The target is a nuclear transport factor 2 family protein from Lachnoclostridium.

Target sequence: MLHTFIKDYYNTISFDRVEEWKEEALRDFFVRNAILFEYKDGIYHRKTIEEYVSEFTSLIKFHPECFEKGFQEKQVSVKIIENDIGMLVSSEYEKCYRISGKEIKEYGINNMSIVKEEGILKIACLIC

Starting nanobody, numbered sequentially along the chain: QVQLVESGGGLVQPGGSLRLSCAASGFISSIDYLYWVRQAPGKGPEWLSHMRVKDGSTKYTDSVKGRFTISRDNAKNTLYLQMNSLKPDDTAVYYCVALIWDGGPSFYWGQGTQVTVSS

Predicted starting complex, target first:
């Protein structure tokens, strides 16, 4: 079910303690050659899934103080368009973590193109 | 917006040395950390070293500690990686990466420079 897939995505990227982070689990949501774009200040920054996932691992390894109370991305809304050739998802989320003891809450949007690969749902493109 | 351009890669024999450069431009005053990251064929990225821009402090991963040195020329806005005692296992594309903390962390990657260590 596509709603369960999106819920599982947010649960996988989220963790209560840094020991729970598993980059392989997040990578498994994507096709091997997925295209990712991070949108910042009016500009799209293309990334591979390996680069995207390794950034989280790098933050945990080198900046663990940012995650003393964990890291959460929580689904706020979801819009789905499904047809014969694929699925499009636009999902608003709330991101929560801490910097120097100060709670940070941010809102974002994940736009996903989702395909079936061998009967399994995978993200082919993410704009975030 | 930050732009990062790496240079100085090439072919070198085992035991040799190379110095990589990373020229930074754009909103470079906002950069909090600068990293060297490498990716060997068929492997994920390996985050080797970083420098905290505010105070120049550095950290290294165990695989390169003692052999590689990160440094910065503030006048040229250039980050360097001095690589000594190179081994075939050091063969990879080397990337300069900037971290900006603006509310949350944002990473900016250069396009990379190839380093090949072989006899």
């Amino acid at each position: 079910m596509l709603h369960t897939f999106i819920k599982d995505y947010y649960n996988t990227i989220s963790f209560d303690r840094v020991e729970e982070w598993k980059e392989e689990a997040l990578r498994d949501f994507f096709v091997r050659n997925a295209i990712l774009f991070e949108y910042k200040d009016g500009i799209y920054h293309r990334k591979t899934i390996e680069e995207y996932v390794s950034e989280f691992t790098s933050l945990i390894k080198f900046h663990p103080e940012c995650f003393e109370k964990g890291f959460q991305e929580k689904q706020v809304s979801v819009k789905i368009i499904e047809n014969d050739i694929g699925m499009l998802v636009s999902s608003e989320y709330e991101k929560c973590y801490r910097i120097s003891g100060k709670e940070i809450k941010e809102y974002g949007i994940n736009n996903m193109s989702i395909v079936k690969e061998e009967g399994i749902l995978k993200i082919a493109c993410l704009i975030c | 917006q930050v732009q990062l351009v790496e240079s100085g890669g090439g072919l070198v024999q085992p035991g040799g040395s190379l110095r990589l450069s990373c020229a930074a431009s754009g909103f470079i005053s906002s950069i909090d950390y600068l990293y060297w990251v490498r990716q060997a064929p068929g492997k994920g990225p390996e985050w080797l070293s970083h420098m905290r821009v505010k105070d120049g402090s550095t950290k290294y991963t165990d695989s390169v500690k003692g052999r590689f040195t990160i440094s910065r020329d503030n006048a040229k806005n250039t980050l360097y990686l001095q690589m000594n005692s190179l081994k075939p296992d050091d063969t990879a594309v080397y990337y300069c990466v900037a971290l900006i903390w603006d509310g949350g962390p944002s990473f900016y990657w250069g396009q990379g420079t190839q380093v090949t260590v072989s006899s």

All structures and binding outcomes described here are computed, and none has been measured.

## Round 1: Y35T+F107E

In the starting binder, Y35 in CDR1 hydrogen-bonds to target H63, while F107 in CDR3 rests against target E55 and L59 and makes a backbone hydrogen bond to K47. What does Y35T+F107E do?

Prediction: The pair is strongly disfavored by the calculation, which finds no reliable placement for the binder. Threonine may be too short to reach H63, and glutamate would put a negative charge beside E55, but the two effects cannot be separated. The starting design remains the current lead.

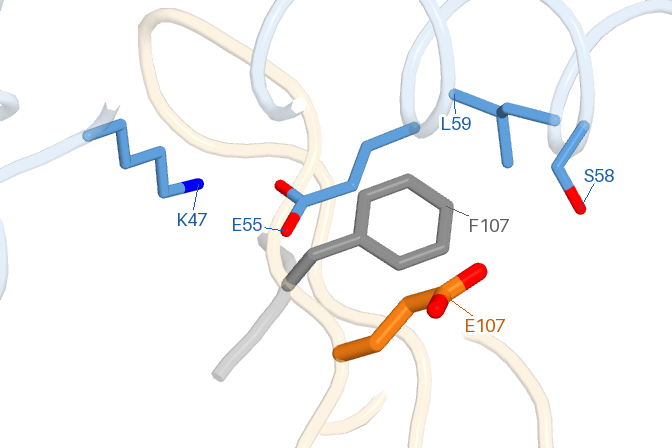
F107E near target K47, E55, S58 and L59, with the old side chain in gray, the new one in orange and target residues in blue. Only one of the repeated predictions is pictured each time, with dashes for its possible hydrogen bonds; the text counts only contacts that most of the models share.

## Round 2: I31P

Binder I31, in CDR1, has no consistent contact with the target. How does I31P fare?

Prediction: Expected affinity is essentially unchanged, and the change is not kept. Proline makes no lasting contact either, so the position seems to tolerate its rigid ring.

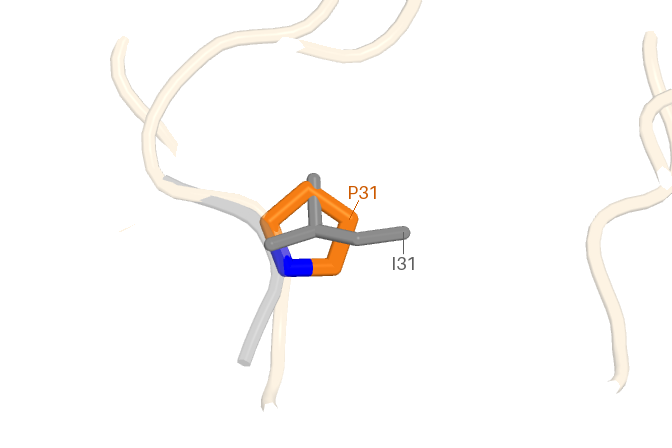
I31P, with no target residue near enough to be drawn.

## Round 3: R52N+P105Y

Binder R52 in CDR2 has no regular partner on the target, and P105 in CDR3 lies against target L59 and Y97. What follows from R52N+P105Y?

Prediction: The pair is predicted to strengthen binding and becomes the current lead. N52 also lacks a partner. Y105 keeps both of proline's contacts and adds a backbone hydrogen bond to Y97, while binder G103 and G104 lose their backbone bonds to target Y97 and E106. The larger ring plausibly covers this hydrophobic patch better, although R52N may contribute too.

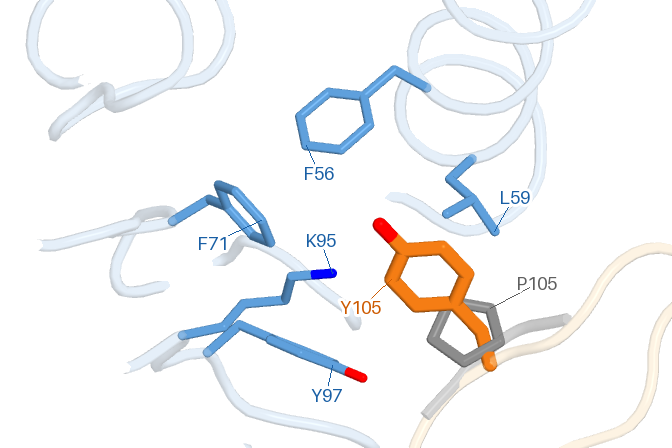
P105Y among target F56, L59, F71, K95 and Y97.

## Round 4: S106A+F107L

In CDR3, S106 touches and hydrogen-bonds to target K40, and F107 still meets target K47, E55 and L59. How does S106A+F107L compare with the current lead?

Prediction: It is a large predicted loss, and no dependable complex emerges. Alanine lacks serine's hydrogen-bonding hydroxyl, and leucine lacks the broad, flat face of phenylalanine. Either could be responsible.

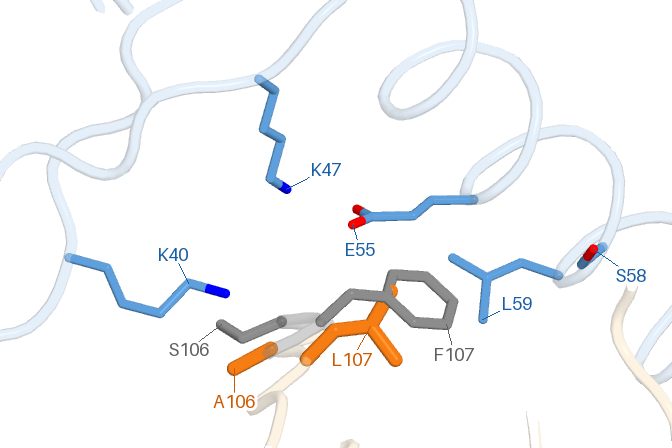
S106A+F107L beside target K40, K47, E55, S58 and L59.

## Round 5: Y35Q+F107Y

What happens when Y35Q+F107Y replaces the binder's hydrogen-bond partner for target H63 and adds a hydroxyl to the ring lying on target E55 and L59?

Prediction: The variant is a far poorer predicted binder, with an uncertain position on the target. Flexible glutamine may not reproduce tyrosine's reach to H63, or the added hydroxyl may be awkward to accommodate. Neither change is kept.

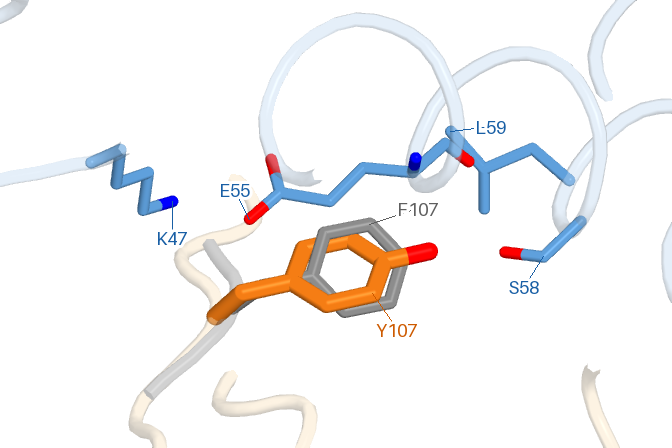
F107Y overlaid on the earlier design's pose, with target K47, E55, S58 and L59.

## Round 6: L99M+G104A

In the binder's CDR3, L99 leans on target H63, and G104 only grazes target Y97, I99, I104 and E106. What is the effect of L99M+G104A?

Prediction: The pair is expected to reduce affinity sharply. M99 still meets H63 and A104 now presses against E106, but binder W101 loses its contact with H63. The loop may need glycine's small size or backbone freedom, though methionine could also disturb the packing around H63.

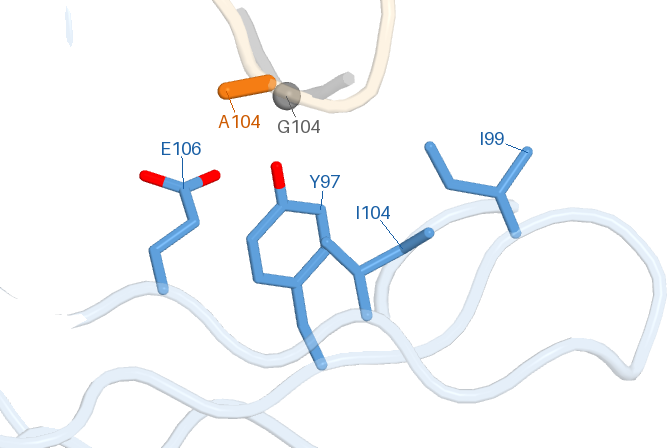
G104A next to target Y97, I99, I104 and E106.

## Round 7: F107L+Y108G

Binder F107 contacts target K47, E55 and L59, and its CDR3 neighbor Y108 lies against target H45 and hydrogen-bonds to D41. Where does F107L+Y108G leave the design?

Prediction: Computed binding is much weaker, and the binder cannot be placed with any certainty. Glycine removes the whole side chain at 108 and may loosen the loop. F107L has now appeared in two large losses, but never alone.

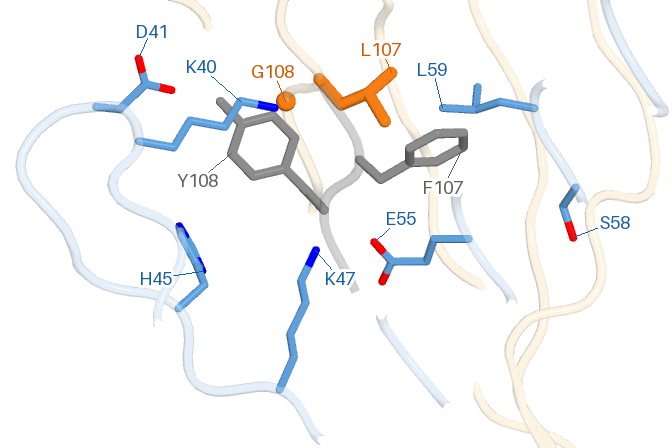
F107L+Y108G with target K40, D41, H45, K47, E55, S58 and L59.

## Round 8: W101Y

W101 in CDR3 sits against target L59, H63, C66 and I99. What does W101Y do here?

Prediction: The change is favored by the calculation and joins the current lead. Y101 hydrogen-bonds to target H63 and E65 and touches E65, C66 and I99. Nearby, binder Y35, L99 and Y105 gain packing against target H63, L59 and F67, respectively, although Y105 loses its backbone bond to Y97. A smaller ring with a hydroxyl seems to suit this partly polar target loop, and it may let its neighbors settle closer.

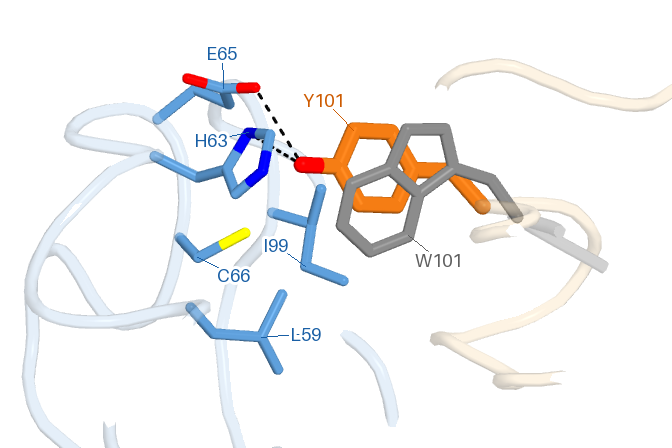
W101Y among target L59, H63, E65, C66 and I99.

## Round 9: Y105L

Binder Y105 now touches target L59, F67, Y97 and I99. How does Y105L, an aliphatic side chain in place of an aromatic one, compare?

Prediction: Leucine is predicted to weaken binding, so tyrosine stays. L105 retains L59, F67 and Y97 but trades I99 for C66, and binder Y35 loses its packing against target H63. This single change suggests that the patch prefers tyrosine's long, flat shape to hydrophobicity alone.

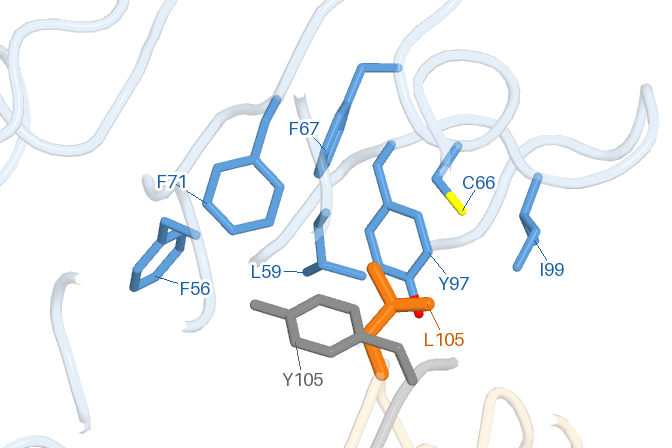
Y105L surrounded by target F56, L59, C66, F67, F71, Y97 and I99.

## Round 10: Y33L+Y101P

Y33 in CDR1 rests on target H63, while binder Y101 hydrogen-bonds to H63 and E65 and touches C66 and I99. What comes of Y33L+Y101P?

Prediction: The result is a large predicted loss, with no trustworthy binding arrangement. Two rings around H63 disappear together, and proline may also bend CDR3 out of shape.

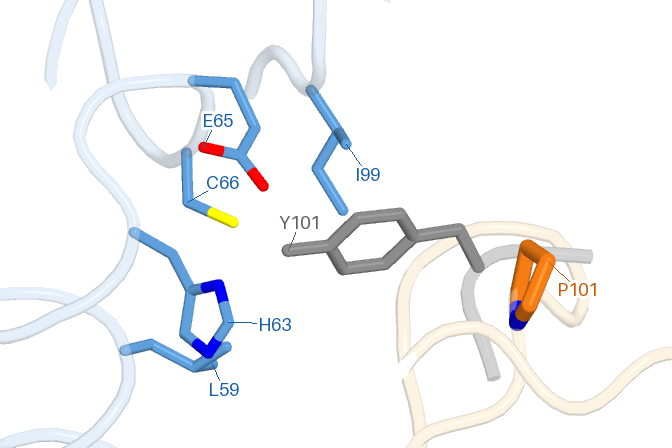
Y101P overlaid on the earlier design's pose, with target L59, H63, E65, C66 and I99.

## Round 11: S106D+F107Q

Binder S106 hydrogen-bonds to target K40, and F107 lies across E55 and L59 on a target helix. How does the more polar pair S106D+F107Q fare?

Prediction: The calculation strongly disfavors it and settles on no clear complex. Aspartate could in principle pair with K40, but any such benefit may be outweighed by giving up the nonpolar ring against L59.

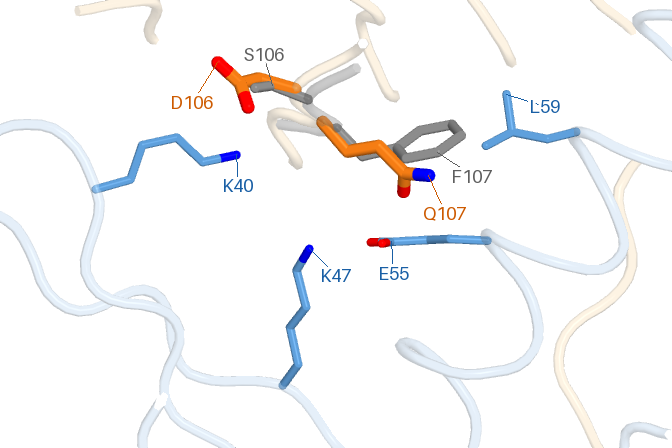
S106D+F107Q overlaid on the earlier design's pose, with target K40, K47, E55 and L59.

## Round 12: Y101F+F107E

Binder Y101 forms hydrogen bonds with target H63 and E65, and F107 covers target E55 and L59. What is expected of Y101F+F107E?

Prediction: The pair is expected to reduce affinity greatly, and the binder's placement is unresolved. Phenylalanine cannot make tyrosine's side-chain hydrogen bonds, and, as in round 1, glutamate may be repelled by E55.

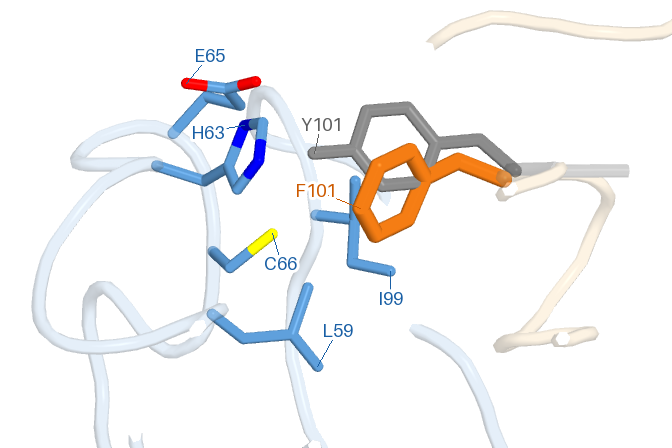
Y101F overlaid on the earlier design's pose, with target L59, H63, E65, C66 and I99.

## Round 13: I31P+Y101M

Binder I31 still has no stable partner, whereas Y101 engages target H63, E65, C66 and I99. What does I31P+Y101M bring?

Prediction: It brings a predicted gain, and both changes enter the current lead. P31 makes no regular contact, and M101 touches only H63, without tyrosine's hydrogen bonds. Binder Q1 picks up target I43, while Y35 loses its packing against H63 but keeps the hydrogen bond. These contacts do not explain the gain. The neutral result for I31P in round 2 points toward methionine, but that test used a different background.

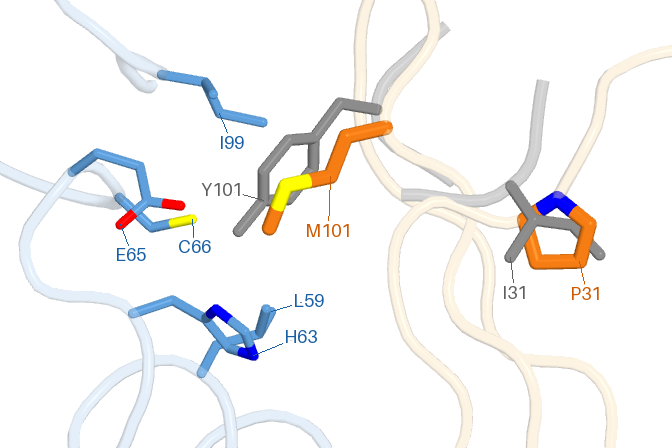
I31P+Y101M, shown with target L59, H63, E65, C66 and I99.

## Round 14: G104M+F107N

Binder G104 brushes target Y97, I99, I104 and E106, and F107 sits on target E55 and L59. How does G104M+F107N alter the picture?

Prediction: This is a much poorer predicted binder. M104 meets E106, and N107 keeps E55 and forms a backbone hydrogen bond to target K40, but lets go of L59. Binder Y105 and S106 also lose their packing against target F67 and K40. Added bulk at 104 may displace the loop, and small, polar asparagine is probably a poor match for L59.

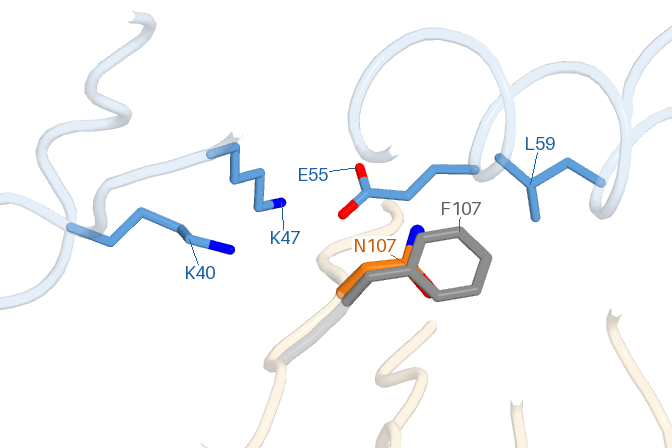
F107N near target K40, K47, E55 and L59.

## Round 15: Y35L+G104L

With binder Y35 hydrogen-bonded to target H63 and G104 skimming the target strands around E106, what does Y35L+G104L do?

Prediction: It is predicted to weaken binding greatly, and the binder shifts on the target. L35 touches target F62 instead of bonding to H63, and L104 meets E106. Binder L99 loses target L59 and H63, and Y105 loses F67. The missing hydrogen bond, crowding at 104 or both could drive the shift.

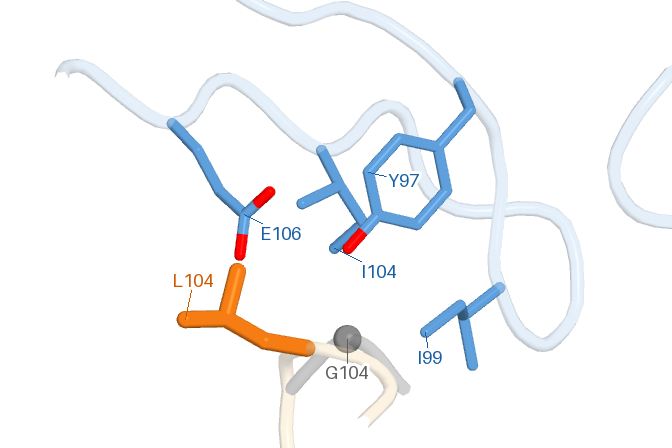
G104L beside target Y97, I99, I104 and E106.

## Round 16: Y35R+F107L

Y35R+F107L changes the binder tyrosine bonded to target H63 and the ring resting on target E55 and L59. What is the result?

Prediction: The pair is heavily disfavored by the calculation. R35 hydrogen-bonds to target S58 instead, while L107 keeps E55 and L59 and adds a backbone bond to K40. Binder Y33, P45 and M101 gain contacts with target E65, E51 and C66, but Q1, W47 and S106 lose packing against target I43, S54 and K40. The new contacts apparently fail to make up for the old ones, though no single cause stands out.

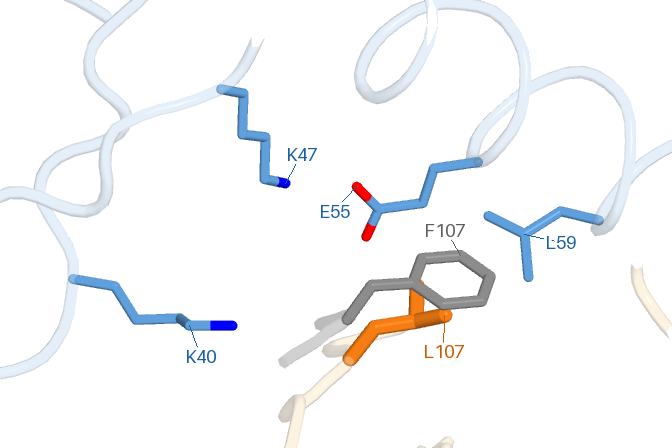
F107L with target K40, K47, E55 and L59.

## Round 17: Y35F+F107Y

Y35F+F107Y takes the hydroxyl from the binder ring bonded to target H63 and adds one to the ring against target E55 and L59. How does this exchange fare?

Prediction: It is a predicted loss, and the current lead stands. F35 only brushes target S58 and H63. Y107 keeps its packing, hydrogen-bonds to S58 and makes a backbone bond to target K47. Losing the bond to H63 is a plausible cause, although neither change is tested alone.

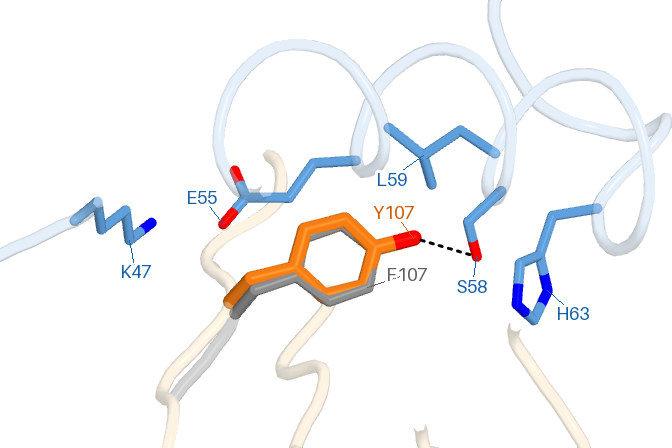
F107Y among target K47, E55, S58, L59 and H63.

## What the predictions favor

The best design carries I31P+R52N+W101M+P105Y. It is a far better predicted binder than the starting nanobody, and its interface is modelled with confidence.

Final sequence: QVQLVESGGGLVQPGGSLRLSCAASGFISSPDYLYWVRQAPGKGPEWLSHMNVKDGSTKYTDSVKGRFTISRDNAKNTLYLQMNSLKPDDTAVYYCVALIMDGGYSFYWGQGTQVTVSS

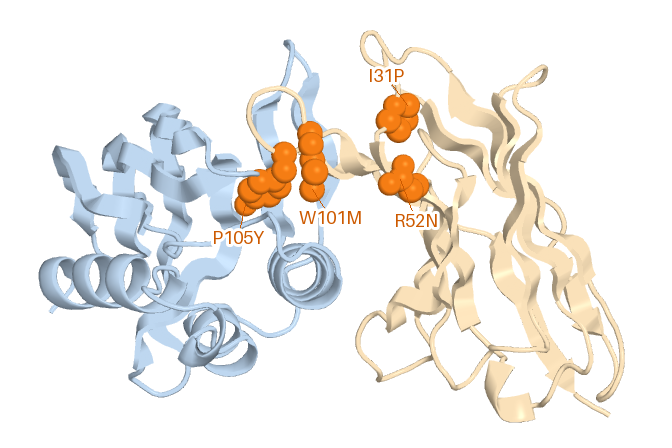
The whole final complex, with the target in pale blue, the binder in pale orange and the side chains that differ from the start as orange spheres.

The predictions favor a binder that covers target L59 with nonpolar side chains and surrounds target H63. Binder L99, Y105 and F107 share L59, and Y105 extends to target F67 and Y97, where tyrosine is preferred to leucine. Binder Y33, L99 and M101 lie against H63, while Y35 supplies a hydrogen bond. At 101, tyrosine is favored over tryptophan, and methionine together with P31 does better still, so hydrogen bonds there appear optional.

Around this core, binder S106 and Y108 meet target K40, Y108 also meets H45, and binder H50 touches target F62. Framework residues P45, W47 and W109 line the target helix from E50 to S58, although no round tests them.

The calculations argue for keeping Y35, F107 and G104 in the binder. Every variant that replaces one of them is disfavored, whether it puts a polar or smaller group at 107, removes the tyrosine at 35 or adds a side chain at 104. Those changes always come in pairs, so their individual costs remain inferred. Extra hydrogen bonds alone are a poor guide to predicted affinity on this surface, where the fit around L59 and H63 appears to matter more.